# Mutations in a minibinder against phosphinothricin N-acetyltransferase

Target, phosphinothricin N-acetyltransferase from *Alcaligenes faecalis*: MPSSSSHPSTPDAPQRVGVELARCACTVRVVRDDDLPAITAIYAHHVRTGTASFEEVPPDDTEMRARCAKVLDAGLPYLVAERDGKLLGYAYATHYRPRSAYRFTLEDSVYIAPDAIGQGVGRTLLLTLIARCEGGPWRQLIANVGDSGNTASLGLHAACGFVQAGVLKSVGFKFGRWIDTVLMQRPLNAGDTTLPE

Starting binder, 90 residues: MLPLKTLTIEELREELGEDAEAVLELIEEAKEEAKESGRPEEIVKIAEIDDWAYVVIYNPRTGETFLVRMELGLNEPGGPEDVKRYRVEL

Modelled complex:
């Protein structure tokens, strides 16, 4: 993804400087069964090396397939980004919590292959995920960002319209240290300005 | 849920103003990609113009284009006026 549009790559009159399309050189699509080995590998990397996942043992392919199926069975989006046949990342939405009063609230998850970081892949996936969620009845989207030092994820979500709602300090323990969960939130559709039908 | 409007090309130009031609270019790119690949999966294209994101989802099986326009860069939710959904007829 090109740098942000803070200014004049194309000094035109009138100012269309920000028209440089943020075209990620990747394609976003719905997951297919044959993506799951790559998805499993991407997630395993993040489980072993970072705090974006609070899991400590990477799930195997069978478990990851079951998780993916559960999302799709719920009618929720599960998306992948690819380029030249290579999976660069994936993203999906889940219900935030199972109790019925939460039925209009989703949570997003985004994971990027380590060799694809910094190329706009996460932004492309998250914007697409949001767009898919805007097609449904949901009213809020939550991000649970682990840890508070995860400036890339915080920045990504802020750039996609999320606002920090709070910090749950020291709720995780990984790599021999306590880690935070940062809660971020954005509306979907009309948010709370209308009642759901 | 926000109403889904169906727009002609002319209505899209009225709705999006200066941004319309960039969005139409993305729709054409999605259609071209679908033709070249021959695959039935939906194709997604994104344009970010100033504080707006335009997400184009093209379905080669039906020929339908779904467009979401959303305002980015706000620190607070803006409500329904900041997100609009369209079906585009070409």
């Amino acid at each position: 993804m090109p740098s942000s549009s803070s200014h004049p790559s194309t000094p035109d009159a009138p100012q269309r400087v920000g028209v440089e399309l943020a075209r990620c050189a990747c394609t976003v699509r719905v997951v297919r069964d044959d993506d799951l080995p790559a998805i499993t590998a991407i997630y395993a990397h993040h489980v072993r090396t970072g705090t974006a996942s609070f899991e400590e043992v990477p799930p195997d392919d069978t478990e990851m397939r079951a998780r993916c199926a559960k999302v799709l069975d719920a009618g929720l989006p599960y998306l992948v980004a690819e380029r030249d046949g290579k999976l660069l990342g994936y993203a999906y939405a889940t219900h935030y919590r199972p109790r019925s009063a939460y039925r209009f609230t989703l949570e997003d998850s985004v994971y990027i292959a380590p060799d694809a970081i910094g190329q706009g892949v996460g932004r492309t996936l998250l914007l697409t995920l949001i767009a898919r969620c805007e097609g449904g009845p949901w009213r809020q989207l939550i991000a649970n960002v682990g840890d508070s030092g995860n400036t890339a994820s915080l920045g990504l979500h802020a750039a996609c319209g999320f606002v920090q709602a709070g910090v749950l300090k020291s709720v995780g323990f990984k790599f021999g240290r306590w880690i935070d969960t940062v809660l971020m939130q954005r509306p979907l559709n009309a948010g709370d300005t209308t009642l759901p039908e | 849920m926000l109403p889904l409007k169906t727009l002609t090309i002319e209505e899209l130009r009225e709705e999006l103003g200066e941004d319309a031609e960039a969005v139409l270019e993305l729709i054409e790119e999605a259609k071209e990609e679908a033709k070249e690949s021959g695959r039935p999966e939906e194709i997604v294209k994104i344009a970010e113009i100033d504080d707006w994101a335009y997400v184009v989802i093209y379905n080669p099986r039906t020929g339908e284009t779904f467009l979401v326009r959303m305002e980015l860069g706000l620190n607070e939710p803006g409500g329904p006026e900041d997100v609009k959904r369209y079906r585009v007829e070409l």

The binder's β-sheet lies against the target helix bearing Arg123, Leu127, Ala131 and Glu134. On one side it reaches the target strand around Val28, and on the other its loops approach target Pro187 and Asn189. All structures and effects come from comparing computed models, and none is measured. Each design is compared with the parent sequence, the best one up to that point.

## Ala53→Leu

Binder Ala53, in the third strand, rests against target Leu127. With leucine here, the design ranks far lower. No reliable binding arrangement emerges, possibly because the larger side chain cannot fit between sheet and helix.

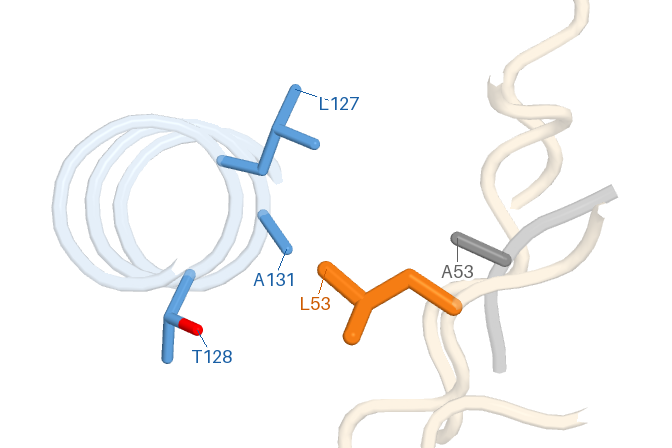
Ala53→Leu, with the old side chain in gray, the new one in orange, and target Leu127, Thr128 and Ala131 in blue. Each close-up shows one of several predicted models, with close polar atoms joined by dashes; the discussion ignores those that don't recur across predictions.

## Glu48→Ala and Gly73→Trp

Binder Glu48, in the second strand, touches target Ala22 and forms a salt bridge with Arg123, while binder loop residue Gly73 has no consistent partner. The predicted effect is strongly negative, and the binder's placement becomes uncertain. Either the missing charge pair or the bulky tryptophan could be responsible.

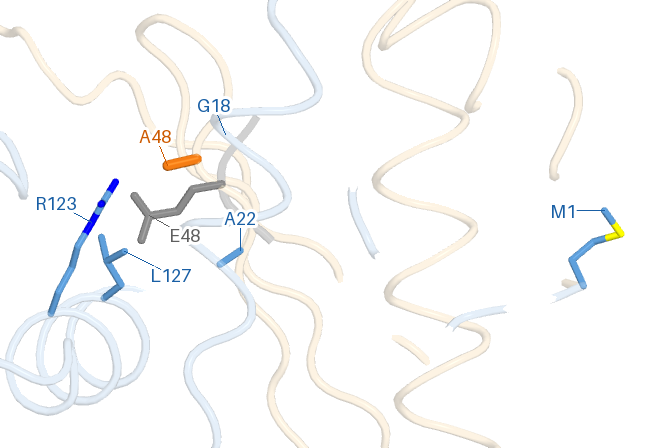
Glu48→Ala beside target Ala22, Arg123 and Leu127.

## Arg39→Ile and Asp50→Arg

Both mutations lie in binder loops. Arg39 pairs with target Glu82 but sits near the like-charged Arg32, and Asp50 grazes target Gly18. The ranking is essentially unchanged. Neither new residue keeps a target contact, so relief from repulsion may offset the lost salt bridge.

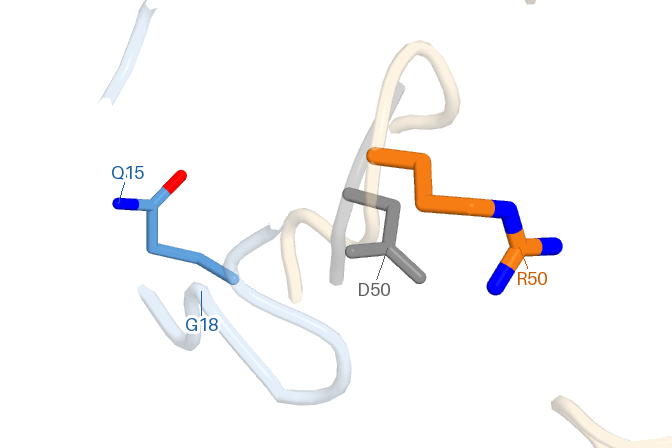
Asp50→Arg with target Gln15 and Gly18.

## Arg39→Asn and Leu90→Glu

Binder Arg39, near target Arg32 and Glu82, becomes asparagine, and the terminal Leu90, off the interface, becomes glutamate. The design is predicted to bind about as well as the parent sequence. Asn39 only brushes target Arg32 and Glu90 finds no partner, suggesting that neither position contributes much.

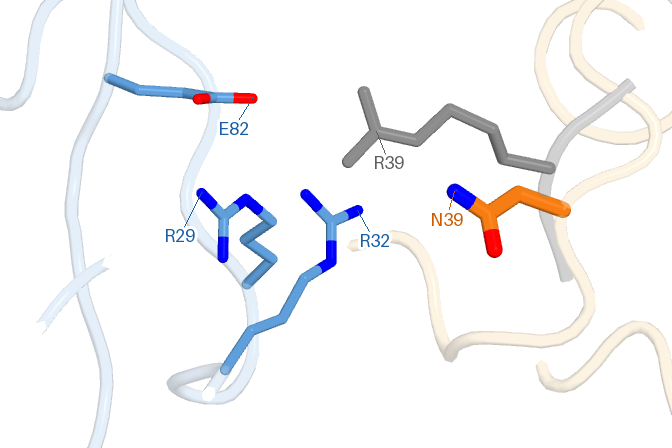
Arg39→Asn with target Arg29, Arg32 and Glu82.

## Asp19→Lys and Val55→Met

Asp19, in the binder's second helix, lightly touches target Arg16, while Val55, in the third strand, sits against target Leu127 and Ala131. The modelled interaction gets much weaker, with no well-defined complex. Crowding by methionine is plausible, although this pair alone cannot separate it from the charge reversal.

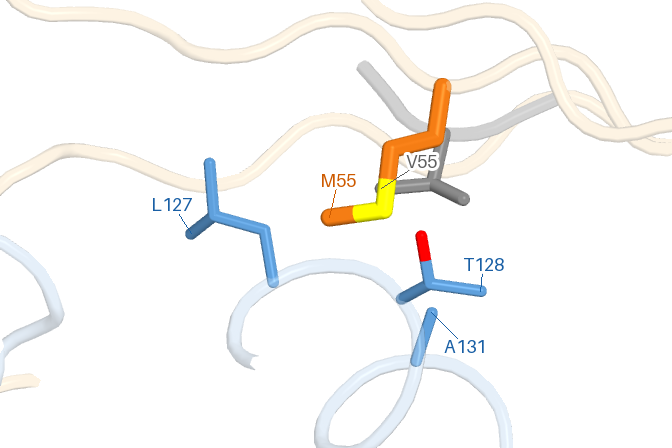
Val55→Met beside target Leu127, Thr128 and Ala131.

## Arg39→Val and Phe66→Arg

Valine removes the binder's charge near target Arg32 and Glu82, and arginine replaces a fourth-strand ring that skims target Ala131. The predicted effect is neutral. Val39 has no stable contact, and Arg66 just reaches target Gly135. Both positions appear peripheral.

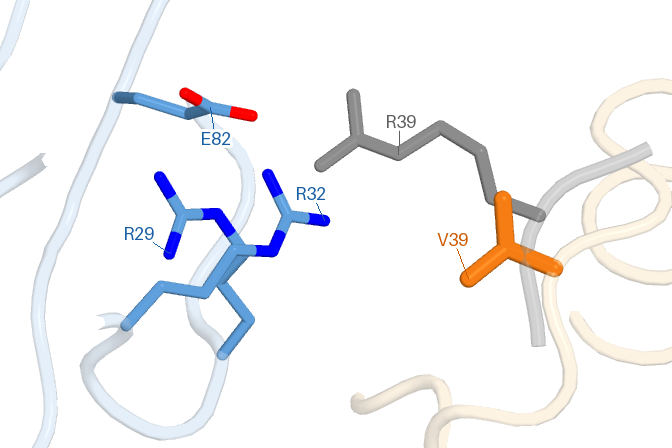
Arg39→Val with target Arg29, Arg32 and Glu82.

## Val55→Met

Binder Val55, which faces target Leu127 and Ala131, now changes alone. The result is a large predicted loss, again without a dependable placement. Methionine therefore suffices to explain the earlier result with Asp19→Lys, probably because it is too long for this tight space.

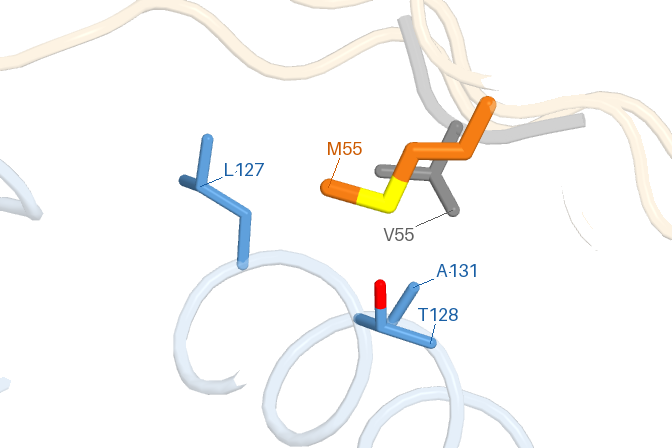
Val55→Met with target Leu127, Thr128 and Ala131.

## Glu41→Lys and Arg85→Leu

Binder loop residue Glu41 forms a salt bridge with target Arg32. Arg85, in the fifth strand, lies against target Glu134 and Gly135 and hydrogen-bonds to the Glu134 backbone. This design is predicted to bind far worse, and its position on the target is unresolved. Lysine may repel target Arg32, and a leucine side chain cannot supply the hydrogen bond.

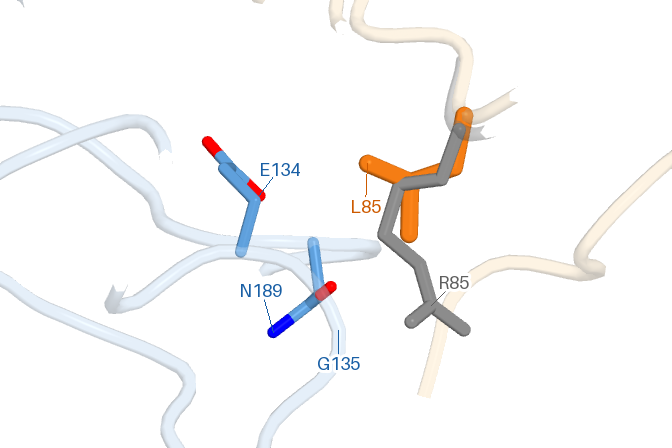
Arg85→Leu beside target Glu134, Gly135 and Asn189.

## Arg85→Gln

Glutamine replaces the binder arginine that contacts target Glu134 and Gly135. The modelled interaction holds steady. Gln85 still touches target Glu134 and hydrogen-bonds to Asn189, so a positive charge seems unnecessary here. This casts suspicion on Glu41→Lys in the previous design, though leucine may be less acceptable than glutamine.

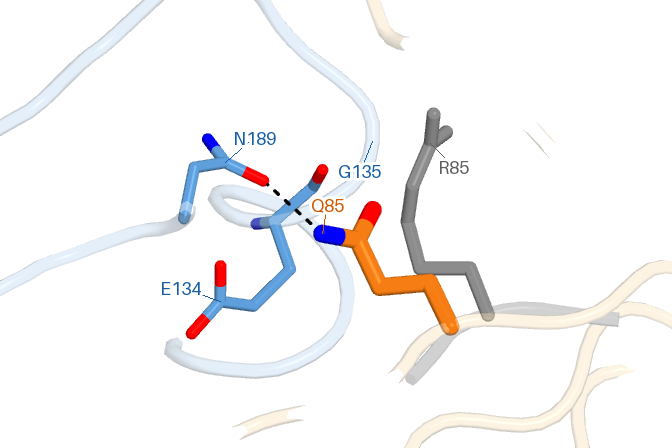
Arg85→Gln beside target Glu134, Gly135 and Asn189.

## Val68→Arg

Binder Val68, in the fourth strand, meets target Ala131 and Glu134. The arginine variant ranks lower, leaving the starting binder as the parent sequence. Arg68 touches target Ala131 and hydrogen-bonds to its backbone but loses Glu134. The new bond may not repay the cost of partly burying a charge.

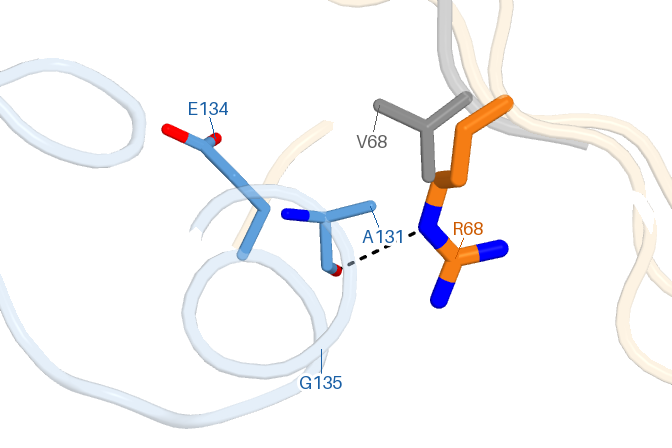
Val68→Arg with target Ala131, Glu134 and Gly135.

## Glu29→Val and Val44→Phe

Glu29, in the binder's second helix, forms a salt bridge with target Arg23, and Val44, in the second strand, contacts target Val28 and Thr128. Together the mutations give a large predicted gain, and both enter the parent sequence.

The binder shifts, and Val29 has no lasting contact. Phe44 nestles among target Val28, Arg29, Val30, Leu79, Thr128 and Arg132. Backbone hydrogen bonds now join binder Phe44 to target Val28 and binder Glu42 to target Val30. The ring probably fills a hollow between the target's strand and helix and helps the backbones pair, although neither mutation is tested alone.

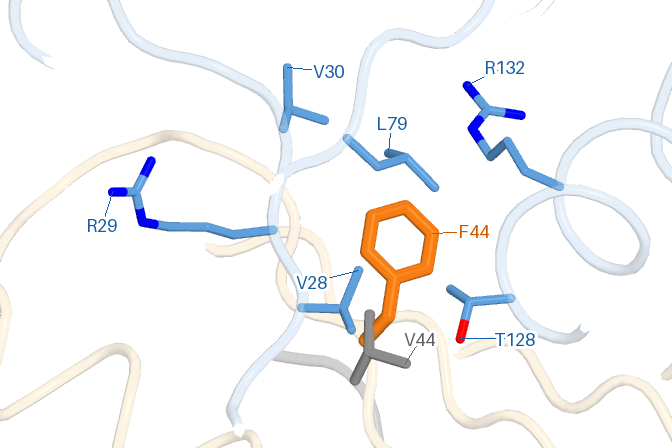
Val44→Phe among target Val28, Arg29, Val30, Leu79, Thr128 and Arg132.

## Gly78→Pro

Binder loop residue Gly78 makes only glancing contact with target Pro187 and Asn189. With proline, the modelled interaction gets stronger, and the mutation is carried forward. Pro78 rests on target Gly161 and Arg186, while its neighbour Pro77 gains target Val163. The ring likely adds packing surface and stiffens the loop.

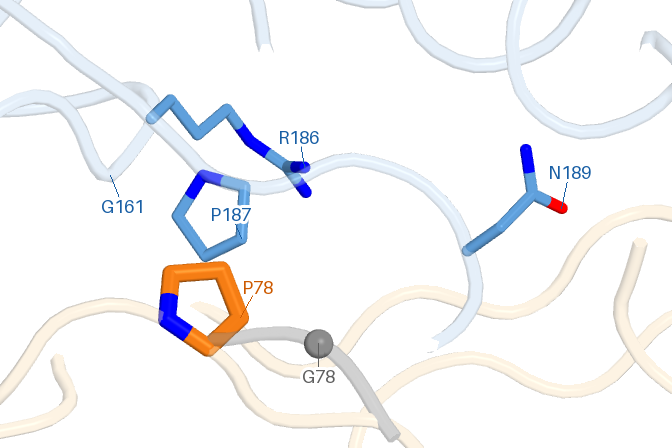
Gly78→Pro with target Gly161, Arg186, Pro187 and Asn189.

## Ile46→Val and Trp52→Ile

Binder Ile46, in the second strand, contacts target Thr124 and Leu127, whereas Trp52, in the third, has no regular partner. The design ranks level with the parent sequence. Ile52 stays off the interface, and Val46 keeps only Thr124. Binder Glu48 and Ala53 now touch target Leu127, which may compensate.

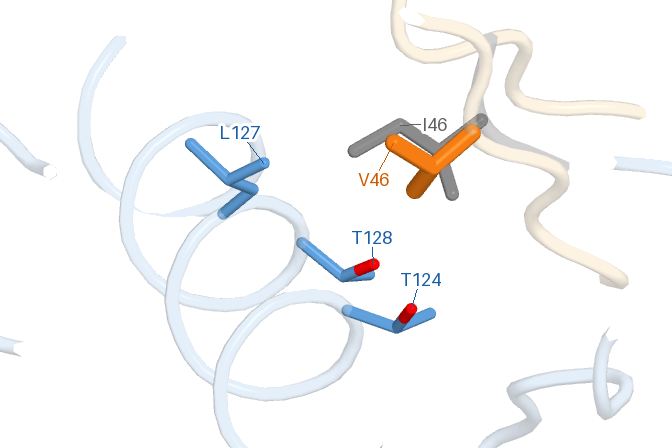
Ile46→Val beside target Thr124, Leu127 and Thr128.

## Ile46→Val

Alone, this mutation trims one carbon from the binder side chain facing target Thr124 and Leu127. There is no clear predicted gain or loss. Val46 again gives up target Leu127 as binder Glu48 and Ala53 pick it up, suggesting that the extra carbon is dispensable.

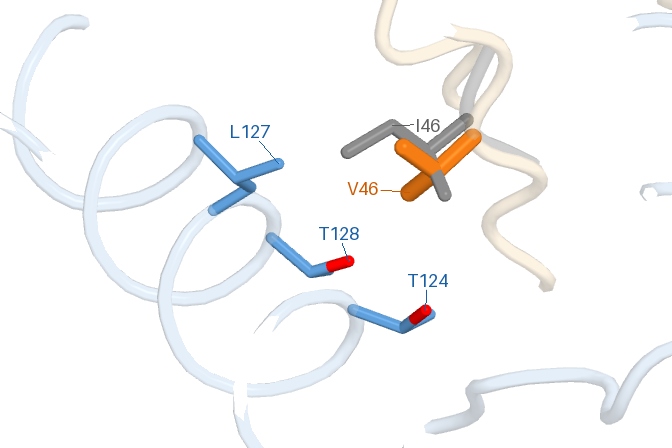
Ile46→Val with target Thr124, Leu127 and Thr128.

## Ile46→Val and Asn75→Glu

The same trim beside target Thr124 and Leu127 is combined with a new charge at binder Asn75, a loop residue without a steady contact. Predicted binding stays about the same. Val46 retains both partners here, and Glu75 engages nothing. The backbone bond from binder Glu42 to target Val30 disappears, apparently at little cost.

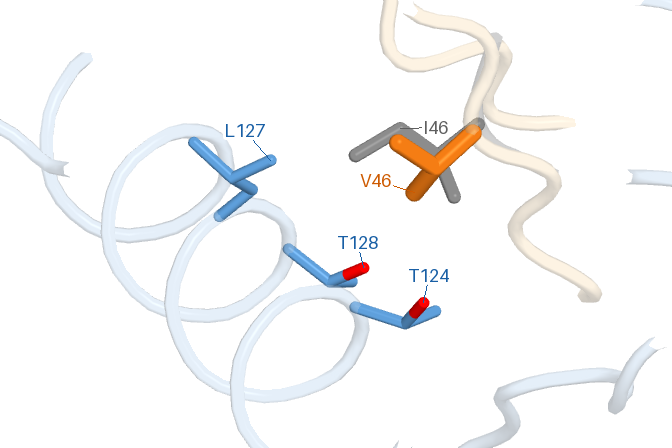
Ile46→Val near target Thr124, Leu127 and Thr128.

## Glu33→Ala and Ile46→Val

Glu33, in the binder's second helix, hydrogen-bonds to target Thr27, and Ile46 lies on target Thr124 and Leu127. Shortening both has a negligible predicted effect, so the parent sequence stands. Val46 keeps its partners, and Ala33 scarcely reaches Thr27. Binder Lys45 now touches that threonine, perhaps making up for the lost bond.

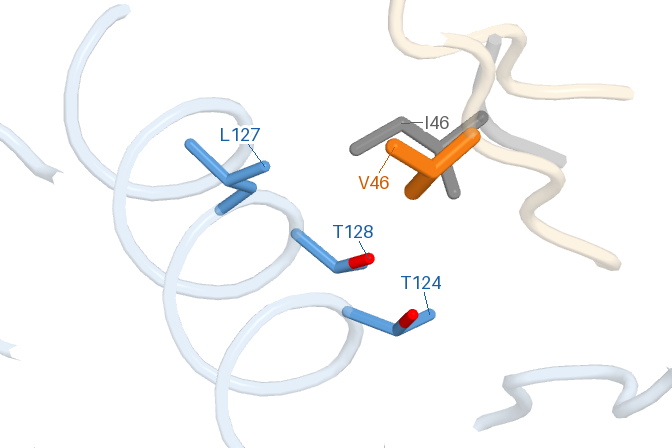
Ile46→Val alongside target Thr124, Leu127 and Thr128.

## The final design and what the predictions favor

The best design carries Glu29→Val, Val44→Phe and Gly78→Pro. It ranks far higher than the starting binder, and its interface is modelled with confidence.

Final sequence: MLPLKTLTIEELREELGEDAEAVLELIEVAKEEAKESGRPEEIFKIAEIDDWAYVVIYNPRTGETFLVRMELGLNEPPGPEDVKRYRVEL

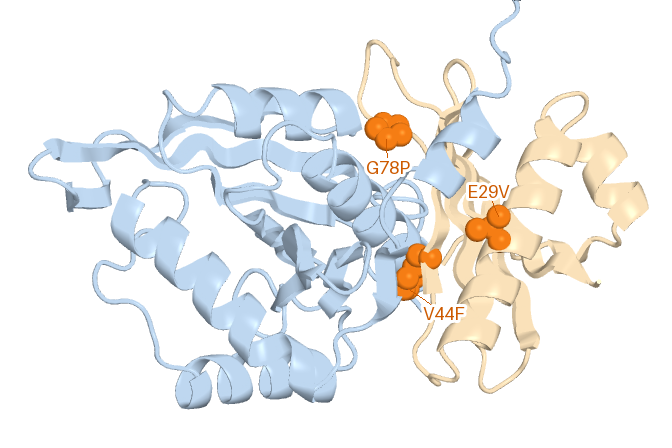
The final complex, with the target in pale blue, the binder in pale orange, and binder Val29, Phe44 and Pro78 as orange spheres.

The predictions favor an aromatic ring at binder position 44, seen only together with Val29, and backbone pairing with the target strand at Val28. They also favor proline at binder position 78, against target Gly161 and Arg186. Facing target Leu127 and Ala131, they prefer compact nonpolar side chains: alanine at 53, valine at 55 and 68, and isoleucine or valine at 46.

Binder Glu41 and Glu48 seem worth keeping opposite target Arg32 and Arg123, though that evidence comes from paired mutations. Binder position 39 accepts varied side chains, and 85 accepts glutamine. The changes to avoid are added bulk at 53 or 55 and arginine at 68, where the sheet lies close against the target helix.